Engineer: The target is tRNA threonylcarbamoyladenosine biosynthesis protein TsaE, from Hyphomonadaceae.

Target sequence: MKLTYRVEDEARTLELGAAMAGLLKPGDVITLHGGLGVGKTTFTRGLVRALVPDVEEVPSPTYTLVQAYDAPDFPVWHFDLYRLESPDEMEEIGWDETPEGVAIVEWPEKAGKHLPAWRLDIVFDFEGEHRLVSLEPHGEDWQRRCDEFQF

Starting minibinder: GFKDELTEQEKAVLEEVIETGEPVEYRAGNSLYMIRYDKKPYGYVKKFKLKPDGKFRIPRVIRLKDLLQ

Predicted structure:
């Protein structure tokens, strides 16, 4: 099963997010790694649009620590931890509610010990004007889902 | 930017929340929302939406200092 995808533009990044949405279950945590402008928010937008047909906006993560979305099957939380000042804040911004649905976490290194062992890490890298997007599953269930994922 | 995080209605609600120290519920369209300010540890403006199951859930959390920039 392929774990690395070459993604040539923003539209393809949106499509990857939308395709990934089909794999998700309550309790899932997905972390997004990579520098500014690499495509993390674009990926999240594609994913949220696929799960939440009525969503009006998937805002830029500049000032919002968490944005929740009402998907028909389960809630989706988008955490942008860039401005997080301490891992202790995770509890204050609603992390304890996320097992009821899916958490998408940008800048996950800011979360410290709160990241669960069983999660999917997605790593975005620049490759010229394209991107490389790597799926790094943690745990047997995530490995199986990634092995079956077609993109 | 900062000014796009809350509507004018919500800014007025936030002012009331800060002045009174109490959560304030408000209606926008067919939805009921509540804004609460949690002063500690870092001053959070928390917006909640009432869901069909009768529970308030957070659609958004922003720090107050970030709203004031």
């Amino acid at each position: 099963m392929k774990l690395t995808y070459r993604v040539e533009d923003e539209a393809r990044t949106l499509e990857l997010g939308a395709a990934m949405a089909g794999l998700l279950k309550p309790g899932d945590v997905i972390t997004l790694h990579g520098g500014l402008g690499v495509g993390k928010t674009t990926f999240t937008r594609g994913l949220v649009r696929a799960l939440v047909p009525d969503v009006e906006e998937v805002p830029s993560p500049t000032y919002t620590l968490v944005q929740a979305y009402d998907a028909p099957d389960f809630p989706v939380w988008h955490f942008d931890l860039y401005r997080l000042e301490s891992p202790d804040e995770m509890e204050e911004i609603g992390w304890d509610e996320t097992p009821e649905g899916v958490a998408i976490v940008e800048w996950p290194e800011k979360a410290g010990k709160h990241l669960p062992a069983w999660r999917l890490d997605i790593v975005f890298d620049f490759e010229g004007e394209h991107r490389l997007v790597s799926l790094e599953p943690h745990g047997e269930d995530w490995q199986r889902r990634c092995d079956e994922f077609q993109f | 930017g900062f000014k796009d995080e809350l509507t004018e209605q919500e800014k007025a609600v936030l002012e009331e929340v800060i002045e009174t120290g109490e959560p304030v519920e408000y209606r926008a369209g067919n939805s009921l929302y509540m804004i609460r300010y949690d002063k500690k540890p870092y001053g959070y403006v928390k917006k909640f939406k009432l869901k069909p199951d009768g529970k308030f859930r957070i659609p958004r959390v922003i720090r107050l200092k970030d709203l004031l920039q």

Analyst: All structures and binding effects here are predicted by a model, and none is an experimental measurement.

Engineer: What does E5→Y + R63→Y do to the starting binder?

Analyst: Computed binding goes down. Originally, binder loop residue E5 rests against target Y63 and hydrogen-bonds to T64. Binder R63, on strand 4, forms salt bridges with target E85 and E89 and a hydrogen bond to the backbone of R83. Tyrosine cannot replace those salt bridges, but the variant has no reliable placement on the target, and the two substitutions' effects cannot be separated. The start remains the working design.

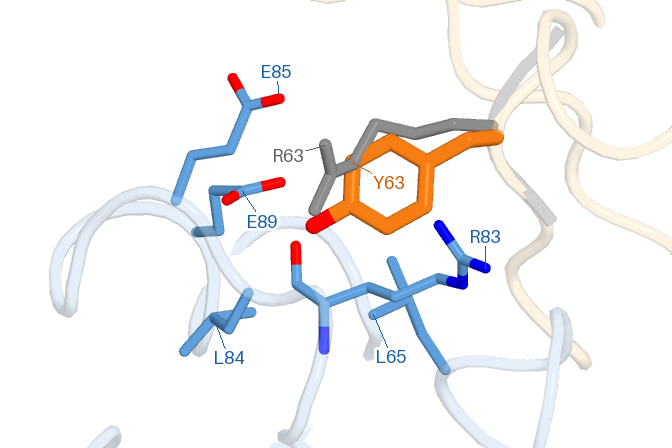
R63→Y, overlaid on the earlier pose near target R83, E85 and E89, with the old side chain gray, the new one orange and target residues blue. The close-ups each come from a single predicted structure, whose polar contacts are dashed; the description keeps to bonds found in a majority of the models.

Engineer: What about E5→R alone?

Analyst: Computed binding stays about level. Arginine only grazes target S60, Y63 and T64, and the hydrogen bond to T64 is gone. Elsewhere, binder R57 gains a salt bridge to target D70 while binder K46 loses one to target E92. The glutamate appears dispensable in this background, but with no gain from replacing it, E5 stays.

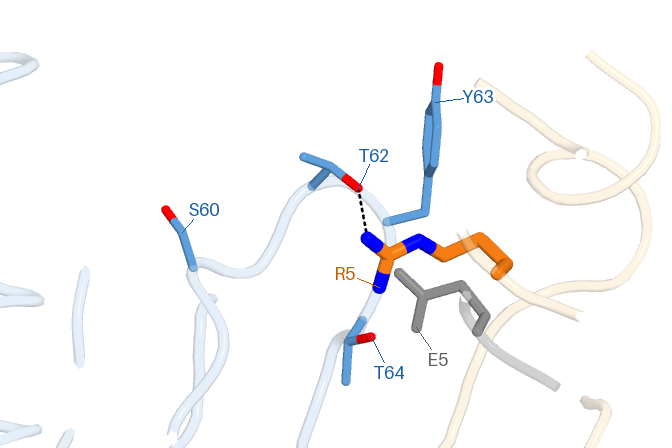
E5→R beside target S60, T62, Y63 and T64.

Engineer: How does I62→W, on strand 4, fare?

Analyst: It outperforms the working design in silico by a wide margin. Isoleucine lies against target Y63 and T64. Tryptophan keeps the Y63 contact and adds a hydrogen bond to T64, while binder K3 settles against target Y63 and binder D66 against target R83. A broad aromatic ring with an NH donor plausibly suits this neighboring tyrosine and threonine. W62 is carried forward.

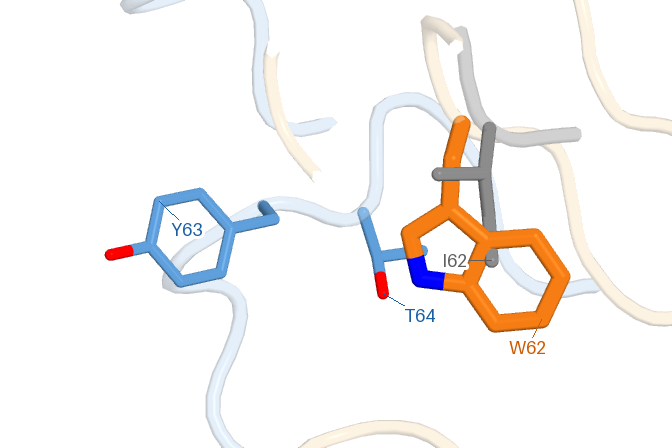
I62→W with target Y63 and T64.

Engineer: On top of that, what comes of Y44→L + K65→R?

Analyst: Computed binding goes up, and both substitutions join the working design. On binder strand 3, Y44 contacts target L65, E89, E92 and I93 and hydrogen-bonds to E89, whereas leucine merely brushes L65, E92 and I93. At binder loop position 65, arginine preserves lysine's salt bridge to target E85. Binder Y42 gains contact with target D88 and E92, and binder P59 loses a backbone hydrogen bond to target Q67. The smaller leucine may let Y42 settle against the target helix, but neither substitution can be credited alone.

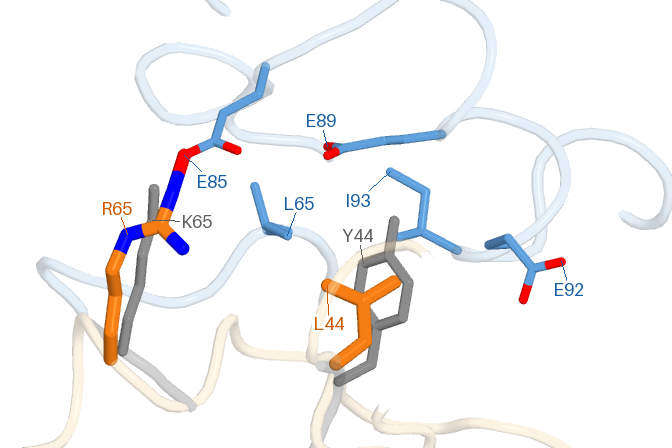
Y44→L + K65→R among target L65, E85, E89, E92 and I93.

Engineer: And K3→F, in the binder's N-terminal loop?

Analyst: That variant underperforms in silico. Lysine leans on target Y63, but phenylalanine finds no lasting contact. Binder E5 also loses its hydrogen bond to the target T64 backbone, and binder K49 its salt bridge to target D70, although the bond from binder P59 to target Q67 returns. A nearby tyrosine evidently does not guarantee aromatic stacking, and K3 stays.

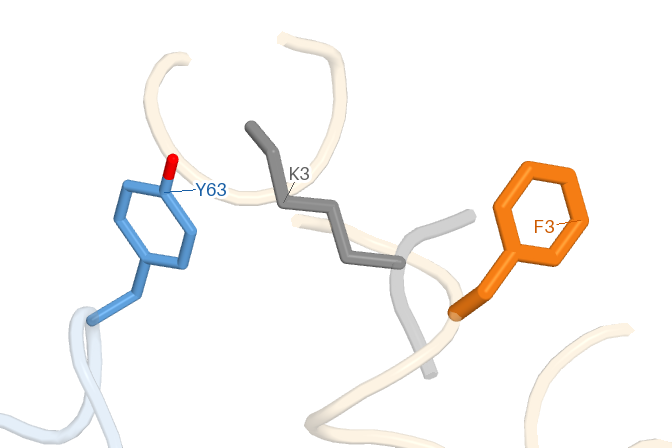
K3→F near target Y63.

Engineer: Does Y42→H change anything?

Analyst: Computed binding is essentially unchanged. The binder's loop tyrosine spans D88, E89 and E92 on the target helix, while the smaller histidine reaches only E89. Small gains elsewhere, including binder L44 against target E92, may offset that and the lost salt bridge from binder K49 to target D70. The working design keeps Y42.

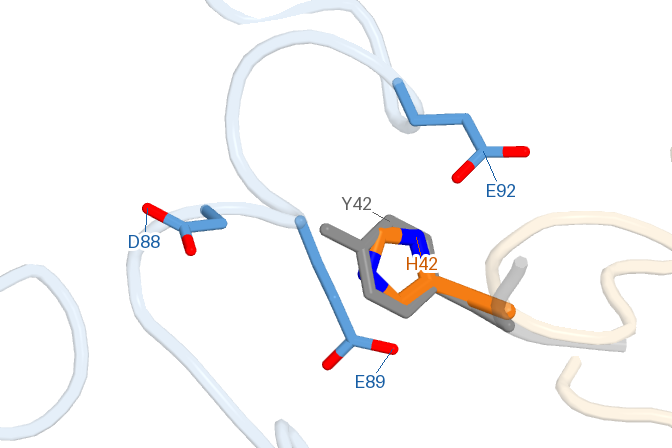
Y42→H alongside target D88, E89 and E92.

Engineer: What happens with E5→Y + D66→F?

Analyst: Computed binding goes down sharply. In the working design, binder E5 now touches target P61 and Y63 and hydrogen-bonds to the backbone of T62, Y63 and T64, as well as the T64 side chain. Tyrosine retains only contact with Y63. At binder loop position 66, phenylalanine touches target Y63 and R83 but cannot reproduce aspartate's salt bridge to R83. Binder K3 and W62 also lose their packing against target Y63. Trading polar interactions for bulk is a likely cause, though this variant cannot apportion the loss.

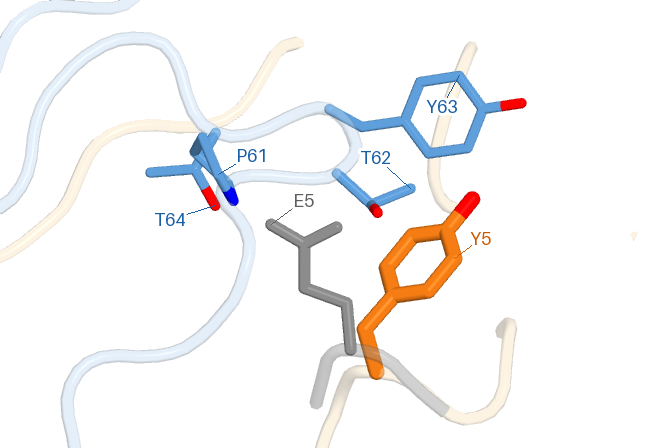
E5→Y next to target P61, T62, Y63 and T64.

Engineer: How about R63→P + D66→G?

Analyst: The pair heavily underperforms in silico. No dependable bound arrangement emerges, so any explanation rests on chemistry. The substitutions remove the binder charges that pair with target E85, E89 and R83. Proline may also distort strand 4, and glycine may loosen the following loop. Neither is kept.

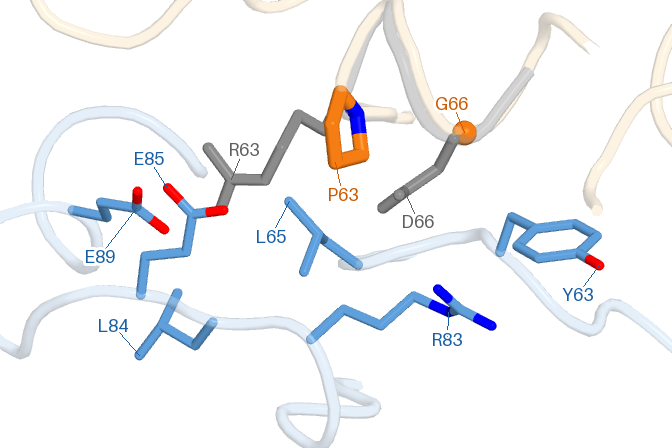
R63→P + D66→G, overlaid on the earlier pose near target Y63, R83, E85 and E89.

Engineer: Where does W62→L land?

Analyst: It sends computed binding down. Leucine still lies against target Y63 and T64, but its side chain cannot hydrogen-bond to T64. Among other shifts, binder E5 loses its bonds to the backbone of those same target residues. Both leucine and isoleucine trail tryptophan, which suggests that its ring, its donor or both offer more than simple hydrophobic contact. W62 stays.

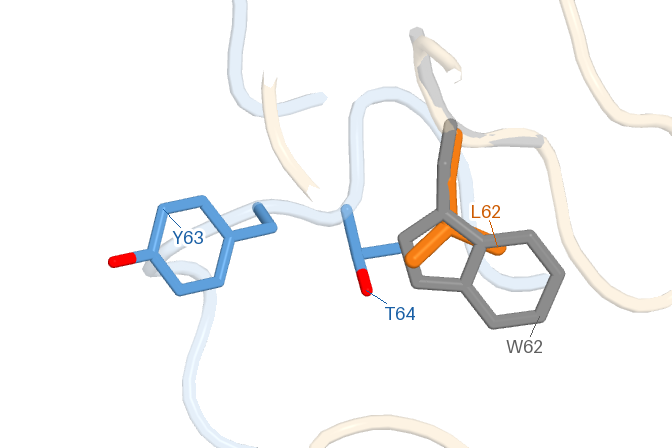
W62→L with target Y63 and T64.

Engineer: What is the effect of R63→E alone?

Analyst: Computed binding goes down steeply. The variant cannot be placed on the target with confidence, so its contacts are unknown. Glutamate would put a negative charge where arginine pairs with target E85 and E89, probably turning attraction into repulsion. This single substitution isolates position 63 as sensitive, and the binder keeps its arginine.

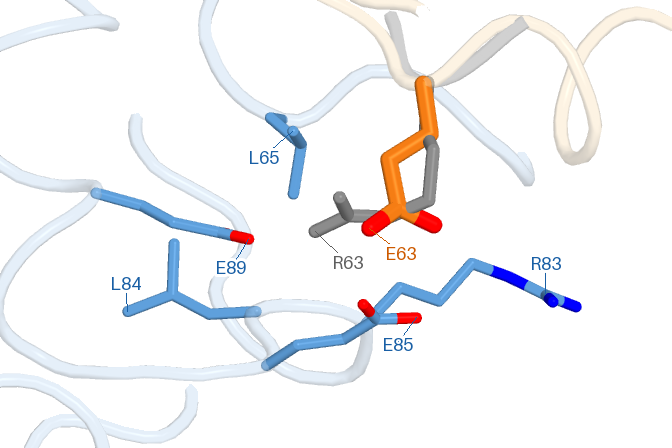
R63→E, overlaid on the earlier pose beside target R83, E85 and E89.

Engineer: And R60→L, on the same strand?

Analyst: In silico, it underperforms the working design. Arginine both touches and hydrogen-bonds to target T64 and Q67, while leucine keeps the contact without the bonds. Binder E5 also loses its hydrogen bonds to target T64 and the Y63 backbone. R60 may therefore support a wider polar network along this target loop, and it is retained.

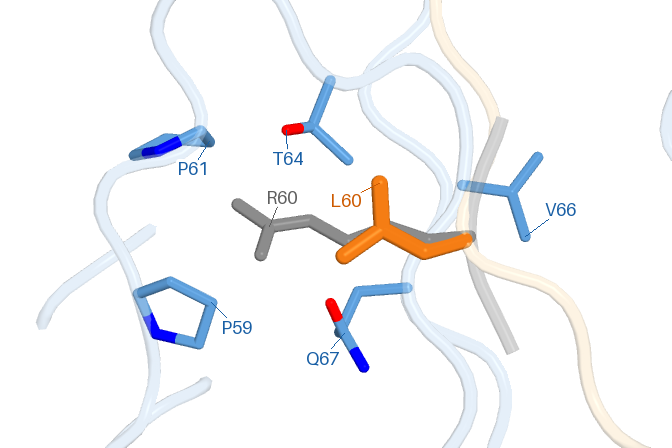
R60→L among target P61, T64, V66 and Q67.

Engineer: How does L44→V compare?

Analyst: Computed binding goes down, so L44 stays. Leucine skims target L65, E92 and I93, whereas valine sits against E92 alone. Binder K49 loses its salt bridge to target D70 as binder K51 gains contact there. Valine's shorter reach may matter, but these contacts do not clearly explain the drop.

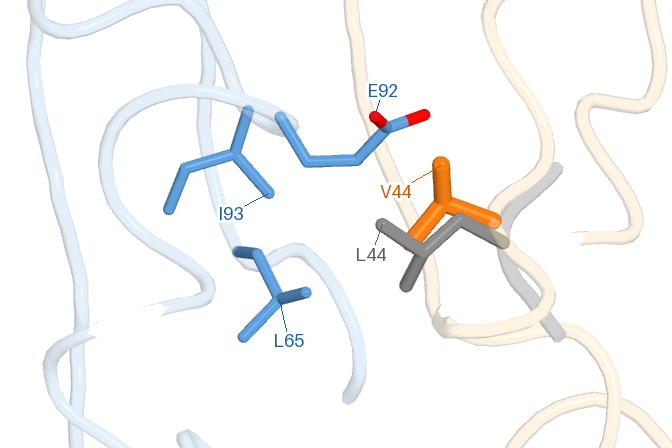
L44→V near target L65, E92 and I93.

Engineer: What does E5→W give?

Analyst: It underperforms in silico and is set aside. Tryptophan rests on target Y63 but makes none of glutamate's hydrogen bonds along T62 to T64, and binder K49 loses its salt bridge to target D70. A bulky aromatic seems a poor match for this loop backbone. Arginine is tolerated in the starting design, where E5 has fewer bonds to lose, so negative charge is not a proven requirement.

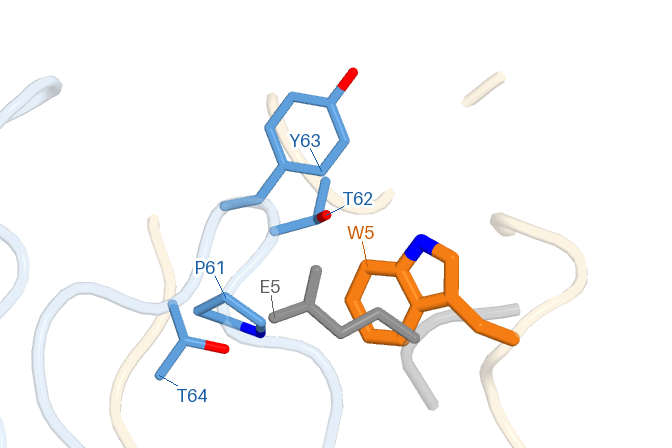
E5→W beside target P61, T62, Y63 and T64.

Engineer: What about D66→I?

Analyst: Computed binding goes down by a large amount. Isoleucine touches target Y63 and R83, but the salt bridge to R83 disappears, as do binder E5's bonds to the target backbone at Y63 and T64. Nonpolar contact apparently cannot replace the charge pair, which also fits the variants carrying phenylalanine or glycine here. D66 remains.

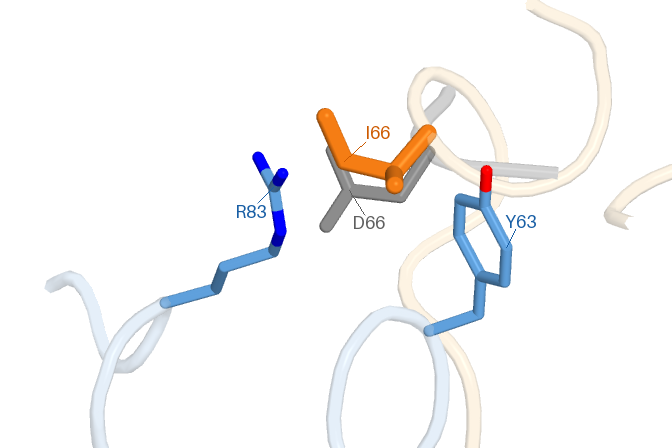
D66→I with target Y63 and R83.

Engineer: How does P59→A, on strand 4, turn out?

Analyst: Computed binding goes up substantially, and A59 enters the working design. Both residues make the same backbone-to-backbone hydrogen bond with target A68, and the only new contact is binder I58 against target I93. That hardly explains so large a gain. Proline restricts the backbone and lacks an amide hydrogen, so alanine may let the binder strand pair more comfortably with the target's.

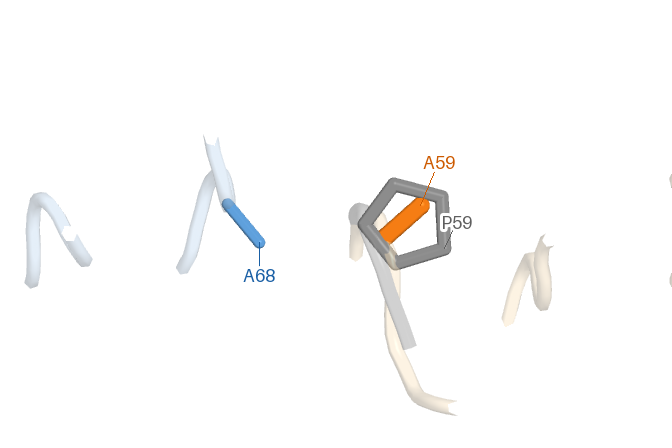
P59→A next to target A68.

Engineer: And its neighbor, I58→E?

Analyst: Computed binding holds roughly steady, so I58 stays. Isoleucine sits against target I93, while glutamate makes only glancing contact with A68, E92, I93 and G94. Binder V61 also loses contact with target I93, and binder L44 gains it with target E92. This tolerance suggests that I58's packing is not the main source of alanine's advantage next door.

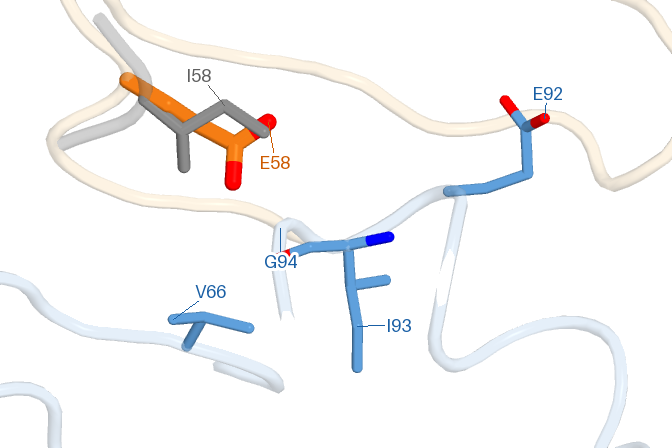
I58→E among target V66, E92, I93 and G94.

Engineer: Which design ranks best overall?

Analyst: The one carrying Y44→L + P59→A + I62→W + K65→R. It far outperforms the start in silico, and its interface is predicted with confidence.

Its sequence: GFKDELTEQEKAVLEEVIETGEPVEYRAGNSLYMIRYDKKPYGLVKKFKLKPDGKFRIARVWRLRDLLQ

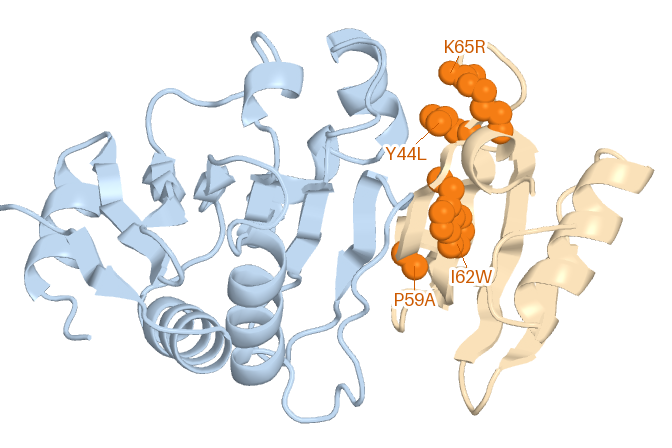
The final complex, with the target pale blue, the binder pale orange and side chains that differ from the start as orange spheres.

Engineer: So what does this target want from a binder?

Analyst: The predictions favor a binder strand that pairs, through A59 and V61, with the target backbone at L65, V66 and A68, with alanine preferred over proline at 59. Along it, they favor tryptophan at 62 for target Y63 and T64, and a hydrogen-bonding arginine at 60 for target T64 and Q67. They also favor complementary charges, with binder R63 facing target E85 and E89, and binder D66 facing target R83. Binder L44 and R65 are favored as a pair, and K3 and E5 suit the target loop around Y63.

On the binder, histidine at 42 and glutamate at 58 appear tolerated. The predictions argue against aromatics at 3 or 5, valine at 44, leucine at 60 or 62 and, most strongly, reversing the charge at 63 or removing it at 66.